# Tuning a nanobody against a bacterial dehydrogenase

The target is 2,3-dihydroxy-2,3-dihydro-phenylpropionate dehydrogenase from Enterobacteriaceae, possibly just one domain of it. The site spans exposed strands, neighboring helices and the loops around them.

Target sequence: MSDLHNESIFITGGGSGLGLALVERFIEEGAQVATLELSAAKVASLRQRFGEHILAVEGNVTCYADYQRAVDQILTRSGKLDCFIGNAGIWDHNASLVNTPAERLETGFHELFNVNVLGYLLGAKACAPALIASEGSMIFTLSMADISSSTLTGA

Starting nanobody: QVQLQESGGGLVQAGESLRLSCAASGGTSSIYNMGWFRQAPGKEREFVASINWSSGRSYAMDFVKGRFTISRDNSKNTLYLQMNSLKPEDTAVYYCAAVRKDPSNTWGGLWAYWGQGTQVTVSS

Predicted complex (target, then binder):
């Protein structure tokens, strides 16, 4: 039923985890999918797996110029952007209370939170003019429950 | 089926203005977006601006923002590009293009219809 054929979707961190699952599903539903992914190996894997259905751009979500380059490539190919999904971030899924030195707990939390918020803000800023023009949307994944659960349960 | 014809190009001096037109015919009900691209000699074609055909909302790239305005006239099935404060680096062939309502989900097939282009030359 769902049909995303006129949808140009830009998601960060599409090379693994939830991001990859979203990429797979959006392509299956007919969307034009682009992603900004830090790992060159993940970019190569995405291109090999999805071919011309993916626009995979190597770049860092904490680097505004990388967002600008990705958005420029999207607009050159489609002339619009309908949805930005801020998904990538620095999430330490393996961190636990037991394995994290006490002096790093507060610093580690602030580093992860601040970097991820910056990445979402830079993505939102780079995409906003195009999204306003298309009456598009922004979606931000929240992995705070995963981080909070790992931190709390690790105790 | 959809045919696109550009007009309004020409030779102008830096700082002057031009208005390009693109007349669309043949099955225009299948058009979702229209836009302008340009290609300077020896360079790759680059996107300039687009407009959603039904809503009229538009976007323009930063390198022309504030100088170029895209618009359309539904009664004439015509797309426009008003180009103000022209610079020598704006010299290019300008192409009108359209996205179908049911496009390919591959990135290479999105712009399905293209005009033949109109030359804009800006002398210093």
């Amino acid at each position: 039923m769902s049909d995303l054929h006129n949808e140009s979707i830009f998601i960060t961190g599409g090379g693994s985890g939830l991001g990859l699952a979203l990429v797979e599903r959006f392509i299956e539903e007919g969307a034009q999918v682009a992603t900004l992914e830090l790992s060159a190996a993940k970019v190569a894997s995405l291109r090999q797996r999805f071919g011309e259905h993916i626009l995979a751009v190597e770049g860092n979500v904490t680097c505004y110029a990388d967002y600008q380059r990705a958005v420029d490539q999207i607009l050159t190919r489609s002339g619009k952007l309908d949805c930005f999904i801020g998904n990538a971030g620095i999430w330490d899924h393996n961190a636990s209370l037991v394995n994290t030195p006490a002096e790093r707990l507060e610093t580690g939390f602030h580093e992860l939170f601040n970097v991820n918020v910056l990445g979402y803000l830079l993505g939102a800023k780079a995409c906003a003019p195009a999204l306003i023009a298309s009456e598009g949307s922004m979606i931000f994944t929240l992995s705070m429950a995963d981080i909070s659960s790992s931190t709390l349960t690790g105790a | 089926q959809v045919q696109l014809q550009e007009s309004g190009g020409g030779l102008v001096q830096a700082g002057e203005s031009l208005r390009l037109s693109c007349a669309a015919s043949g099955g225009t009900s299948s058009i979702y977006n229209m836009g302008w691209f340009r290609q300077a000699p020896g360079k790759e074609r680059e996107f300039v601006a687009s407009i959603n055909w039904s809503s009229g909302r538009s976007y323009a790239m930063d390198f022309v923002k504030g100088r170029f305005t895209i618009s359309r006239d539904n009664s004439k099935n015509t797309l426009y590009l008003q180009m103000n404060s022209l610079k020598p680096e704006d010299t290019a062939v300008y192409y009108c293009a359209a996205v179908r309502k049911d496009p390919s989900n591959t990135w290479g097939g999105l712009w399905a219809y293209w005009g033949q282009g109109t030359q804009v030359t800006v002398s210093s």

Numbering runs sequentially along each chain, with no antibody scheme. All the structures and binding outcomes here come from computation rather than experiment.

At the start, the nanobody's CDR3 lies across the target's strands, with its Trp107 between them and the helix carrying target Ile74 and Arg77. CDR2 and the framework cover target Leu75, Gly79 and the stretch from Pro129 to Glu135. Each mutant is compared with the parent sequence, meaning the best nanobody so far.

## 1. N105R

N105R is predicted to make the nanobody far inferior to the parent sequence. In CDR3, Asn105 rests on target Gly30 and hydrogen bonds to target His53 and the Ile27 backbone. The mutant cannot be placed reliably, but arginine may be too long for this close polar fit.

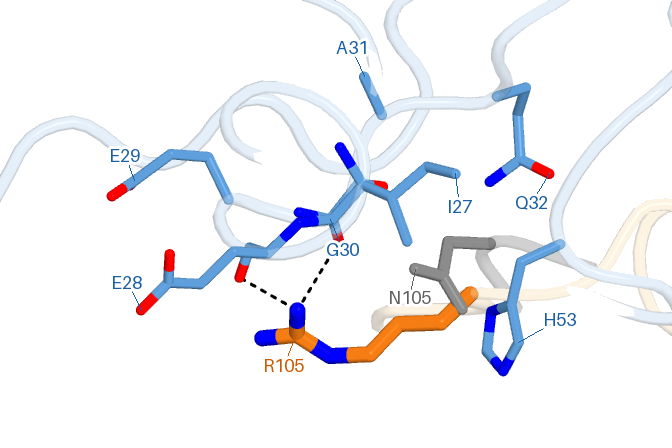
N105R near target Ile27, Gly30 and His53, with the old side chain gray, the new one orange and target residues blue. Only one of the repeated predictions is pictured each time, with dashes for its possible hydrogen bonds; the description keeps to bonds found in a majority of the models.

## 2. Y32V, R57K and R100G

The mutant with Y32V, R57K and R100G is expected to bind worse. In the parent sequence, CDR1's Tyr32 lies against target Asn6 and Lys80, CDR2's Arg57 forms a salt bridge with target Glu135, and CDR3's Arg100 grazes target Asn6. No dependable structure emerges, and the blame cannot be assigned to any one mutation.

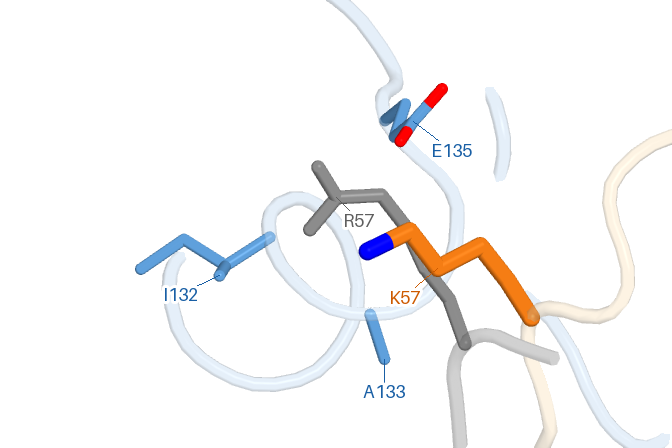
R57K beside target Ile132, Ala133 and Glu135.

## 3. T106S

With T106S, predicted affinity roughly matches that of the parent sequence, which is retained. Thr106 in CDR3 leans on target Glu52 and His53. Serine gives up the His53 contact but hydrogen bonds to Glu52, apparently an even trade.

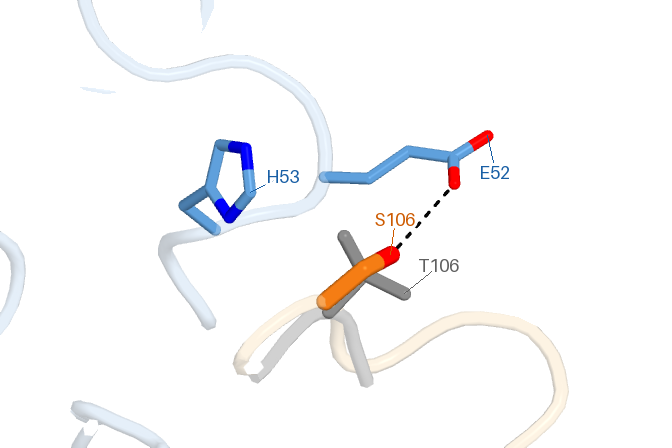
T106S next to target Glu52 and His53.

## 4. S58I

S58I makes the nanobody a weaker binder in the model. Ser58 in CDR2 only brushes target Ala133, and the mutant's placement is uncertain, so contacts don't explain the loss.

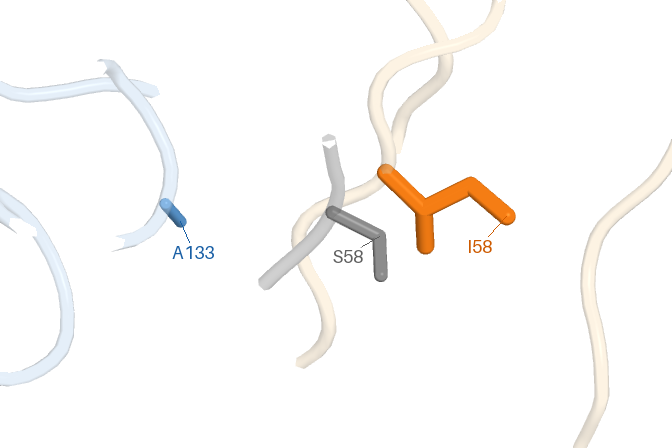
S58I near target Ala133.

## 5. Y59L, S104G and T106I

The mutant combining Y59L, S104G and T106I is predicted to bind worse. CDR2's Tyr59 covers a nonpolar target patch of Leu75, Pro129, Ala130 and Ala133. In CDR3, the Ser104 backbone hydrogen bonds to target Gln32, while Thr106 meets target Glu52 and His53. Leucine might cover the patch less well, but the mutant's structure is unreliable and no mutation is isolated.

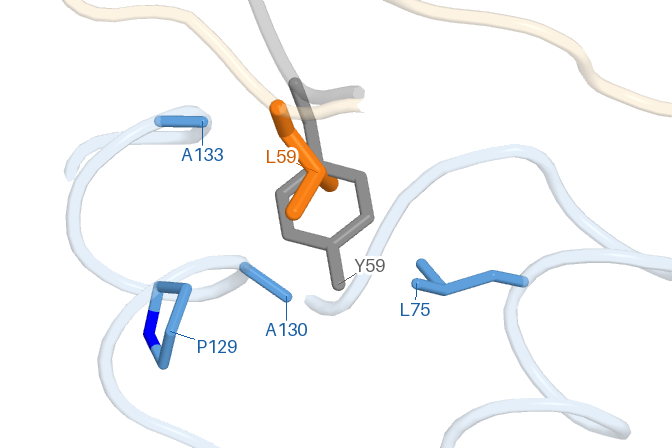
Y59L at target Leu75, Pro129, Ala130 and Ala133.

## 6. D102N

With D102N, computed affinity rises, and this mutant becomes the parent sequence. The mutation removes a negative charge from CDR3 while keeping the side chain's shape. A glancing contact merely shifts from target His5 to Asn6, too little to explain the gain.

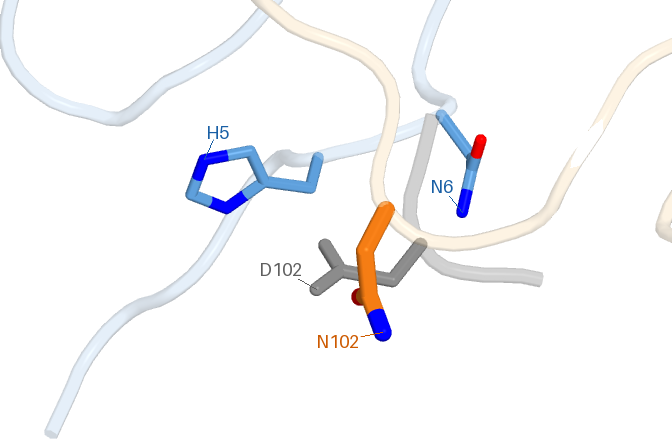
D102N near target His5 and Asn6.

## 7. L110F

L110F is predicted to leave the nanobody inferior to the parent sequence. Leu110 in CDR3 nestles against target Gln32, Arg77 and Ser78, whereas phenylalanine keeps only Gln32 and Ser78. A larger, flat ring may fit this spot less well than a branched chain.

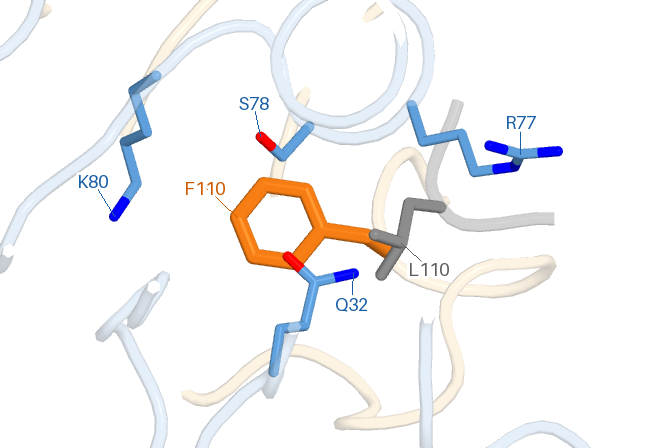
L110F among target Gln32, Arg77, Ser78 and Lys80.

## 8. N105R

The N105R mutant, now made alongside D102N, is expected to bind far worse. Here Asn105 hydrogen bonds to target His53 through both backbone and side chain, and still reaches target Gly30 and the Ile27 backbone. Arginine again yields no trustworthy placement, suggesting a poor fit in either background.

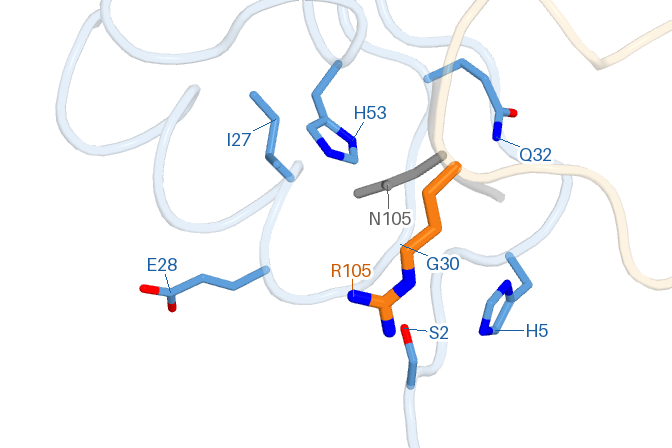
N105R near target His5, Ile27, Gly30 and His53.

## 9. N105V

With N105V, modelled affinity falls. Valine still sits against target Gly30 and His53, but the hydrogen bonds to target Ile27 and His53 disappear. Together with arginine's results, this suggests the position favors a side chain both compact and polar.

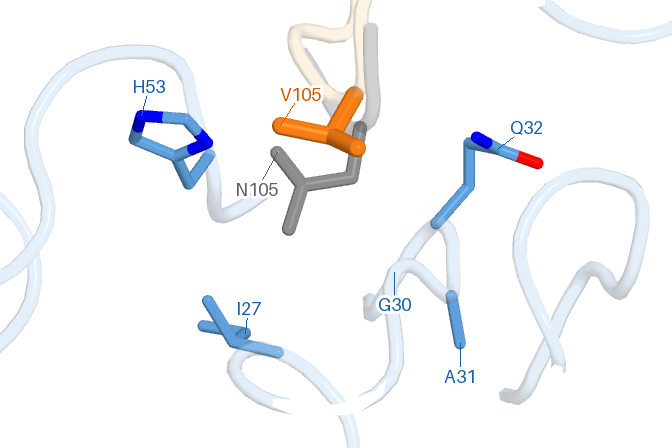
N105V beside target Ile27, Gly30 and His53.

## 10. T106G

T106G makes the nanobody superior in the prediction and is carried forward. Threonine's packing against target Glu52 and His53 dwindles to light contact with them and Gln32. Meanwhile, the backbones of binder Arg100 and Asn102 gain hydrogen bonds to target Asn6, and binder Pro103 shifts from target Asn6 to His5. Binder Ser104 and Asn105 lose their bonds to target Gln32 and Ile27, respectively. Glycine may let the loop settle in a way that threonine and serine cannot.

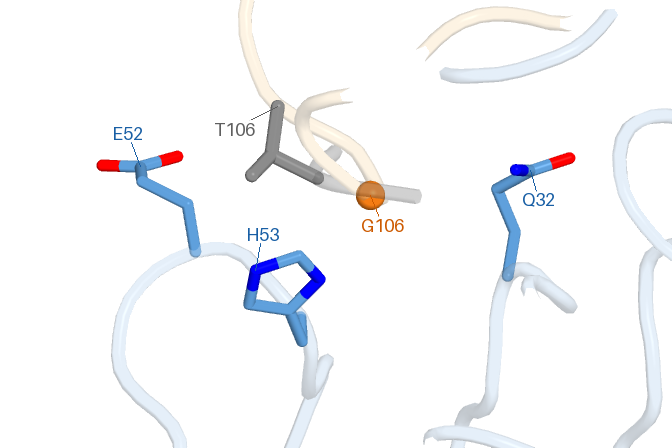
T106G near target Gln32, Glu52 and His53.

## 11. L110A

The L110A mutant is predicted to bind far worse. Leucine spans target Gln32 and Ser78, but alanine reaches only Ser78. Binder Phe47 and Ser50 also lose their packing against target Gly79, and new contacts elsewhere don't compensate. With phenylalanine also disfavored, leucine seems to have the size and shape for this space.

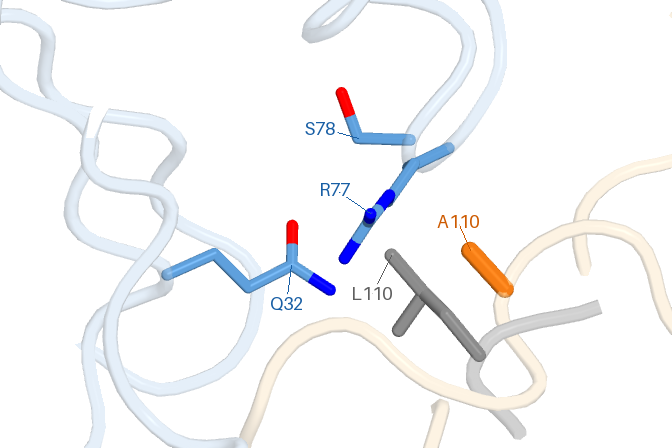
L110A among target Gln32, Arg77 and Ser78.

## 12. W111Y

With W111Y, predicted affinity decreases. Trp111 in CDR3 hydrogen bonds to the target backbone at Thr76 and Arg77, near the end of a helix. Tyrosine still lies against target Arg77 and Ser78 but bonds to the Ser78 backbone instead. Tryptophan's ring NH is probably better positioned for the exposed carbonyls there.

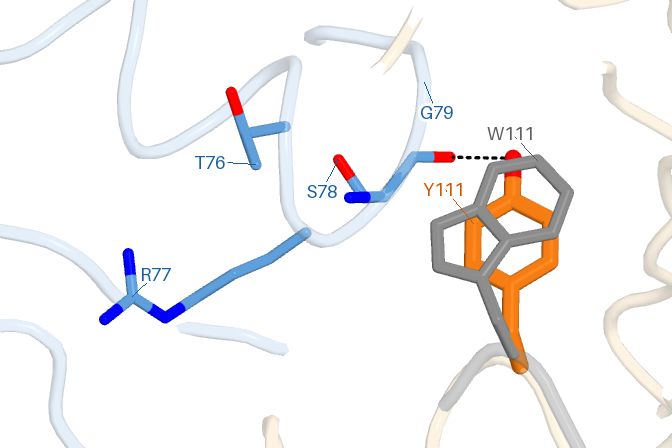
W111Y along target Thr76, Arg77, Ser78 and Gly79.

## 13. R57L

R57L leaves the nanobody on par with the parent sequence in the model and is not kept. Leucine gives up arginine's salt bridge to target Glu135 but lies against target Ser134 and Glu135. Either the charge pair adds little or the packing makes up for it.

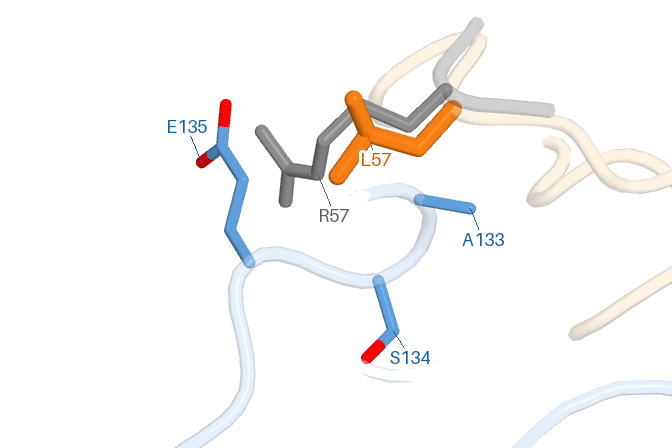
R57L beside target Ala133, Ser134 and Glu135.

## 14. Y32D

The Y32D mutant is expected to bind better and becomes the parent sequence. Aspartate keeps tyrosine's contact with target Asn6 but loses the one with target Lys80, forming no salt bridge to it. Elsewhere, binder Asn33 gains a hydrogen bond to the target's Ser78 backbone, binder Trp107 meets Ser78, and binder Arg57 meets target Ala133. The benefit may lie in this closer seating.

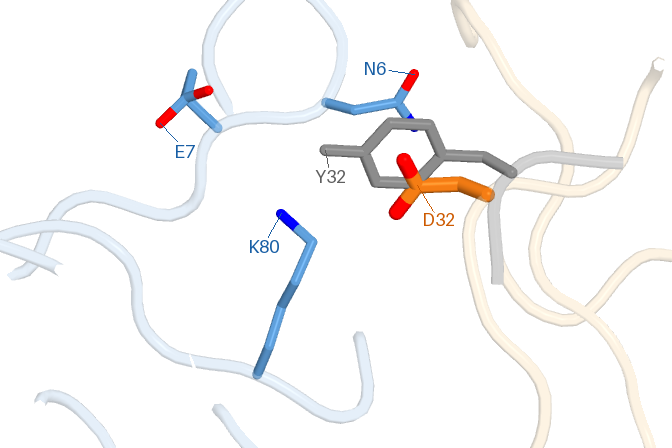
Y32D near target Asn6, Glu7 and Lys80.

## 15. V99A

With V99A, computed affinity drops sharply. Val99 in CDR3 only skims target Asn6 and Ser78, and alanine makes no lasting contact. The backbone hydrogen bond from binder Asn102 to target Asn6 gives way to one from binder Lys101, while binder Pro103 and Trp111 lose their packing on target His5 and Gly79, respectively. Valine may matter mainly as a support for the loop.

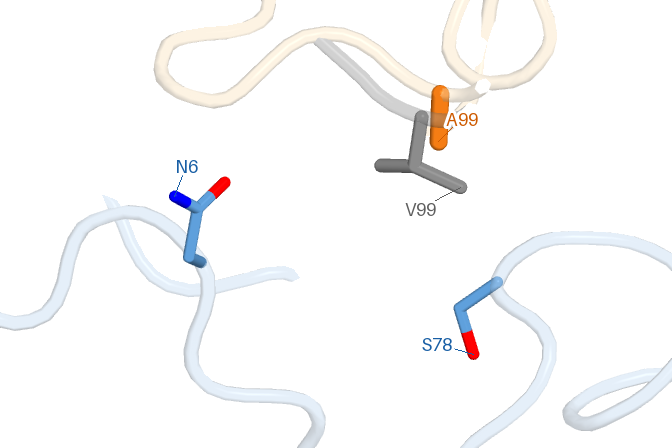
V99A near target Asn6 and Ser78.

## 16. G108D

G108D is predicted to make the nanobody inferior to the parent sequence. Gly108 in CDR3 just grazes target Glu52. Aspartate forms a salt bridge with target Arg77 but brings its negative charge close to Glu52, and binder Trp107 loses contact with target His53. In this background, the costs seem to outweigh the new bridge.

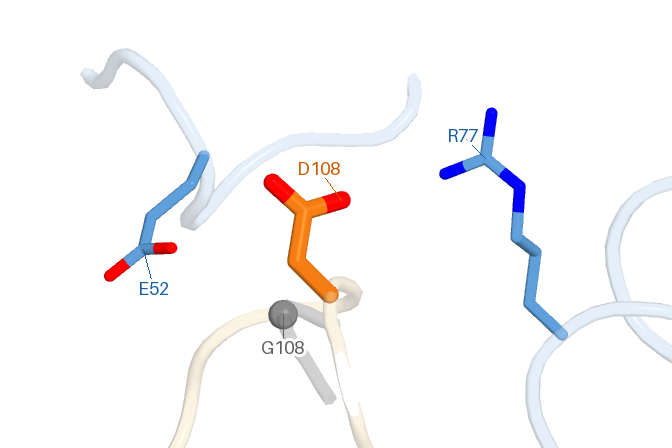
G108D with target Glu52 and Arg77.

## 17. N33R, S104P and G108D

The mutant with N33R, S104P and G108D is predicted to bind better, and all three mutations are kept. In CDR1, Arg33 retains asparagine's hydrogen bond to the target's Ser78 backbone, adds one to target Asn6, and lies against target Lys80 despite their like charges. Where Ser104 only brushed target His53, proline makes a backbone hydrogen bond to target Gln32 and may stiffen CDR3. Asp108 again pairs with target Arg77 while sitting near Glu52.

Binder Pro103 and Asn105 gain hydrogen bonds to target His5, as binder Arg100 and Asn102 lose theirs to target Asn6. Since G108D alone fares worse, the gain presumably depends on one or both of the other mutations, whose shares cannot be separated.

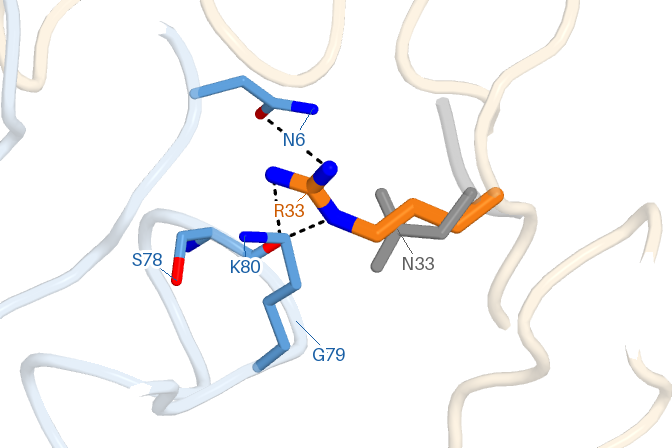
N33R among target Asn6, Ser78, Gly79 and Lys80.

## What this target wants from a binder

The best design carries Y32D, N33R, D102N, S104P, T106G and G108D. It is predicted to bind far better than the starting nanobody, with a confidently modelled interface.

Final nanobody: QVQLQESGGGLVQAGESLRLSCAASGGTSSIDRMGWFRQAPGKEREFVASINWSSGRSYAMDFVKGRFTISRDNSKNTLYLQMNSLKPEDTAVYYCAAVRKNPPNGWDGLWAYWGQGTQVTVSS

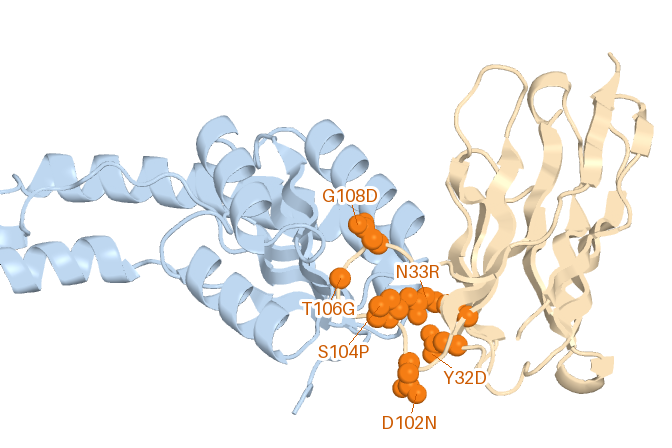
The final complex, with the target pale blue, the binder pale orange and side chains that differ from the start as orange spheres.

The predictions favor an interface centered on CDR3. Binder Trp107, never mutated here, packs broadly between the target's strands and helix and hydrogen bonds to the backbone of target Val33 and Glu52. Around it, the binder does best with leucine at 110 against target Gln32 and Ser78, tryptophan at 111 bonding to the helix end, compact polar asparagine at 105, and valine at 99. Binder Phe47, Ser50, Tyr59 and Met61 cover the adjoining helical surface, though none is tested alone.

The models also prefer glycine at binder position 106, neutral asparagine at 102 and aspartate at 32, while 57 accepts arginine or leucine. Arg33, Pro104 and Asp108 are supported only as a set. They argue against arginine or valine at 105, alanine at 99, alanine or phenylalanine at 110, tyrosine at 111, isoleucine at 58, and adding aspartate at 108 on its own.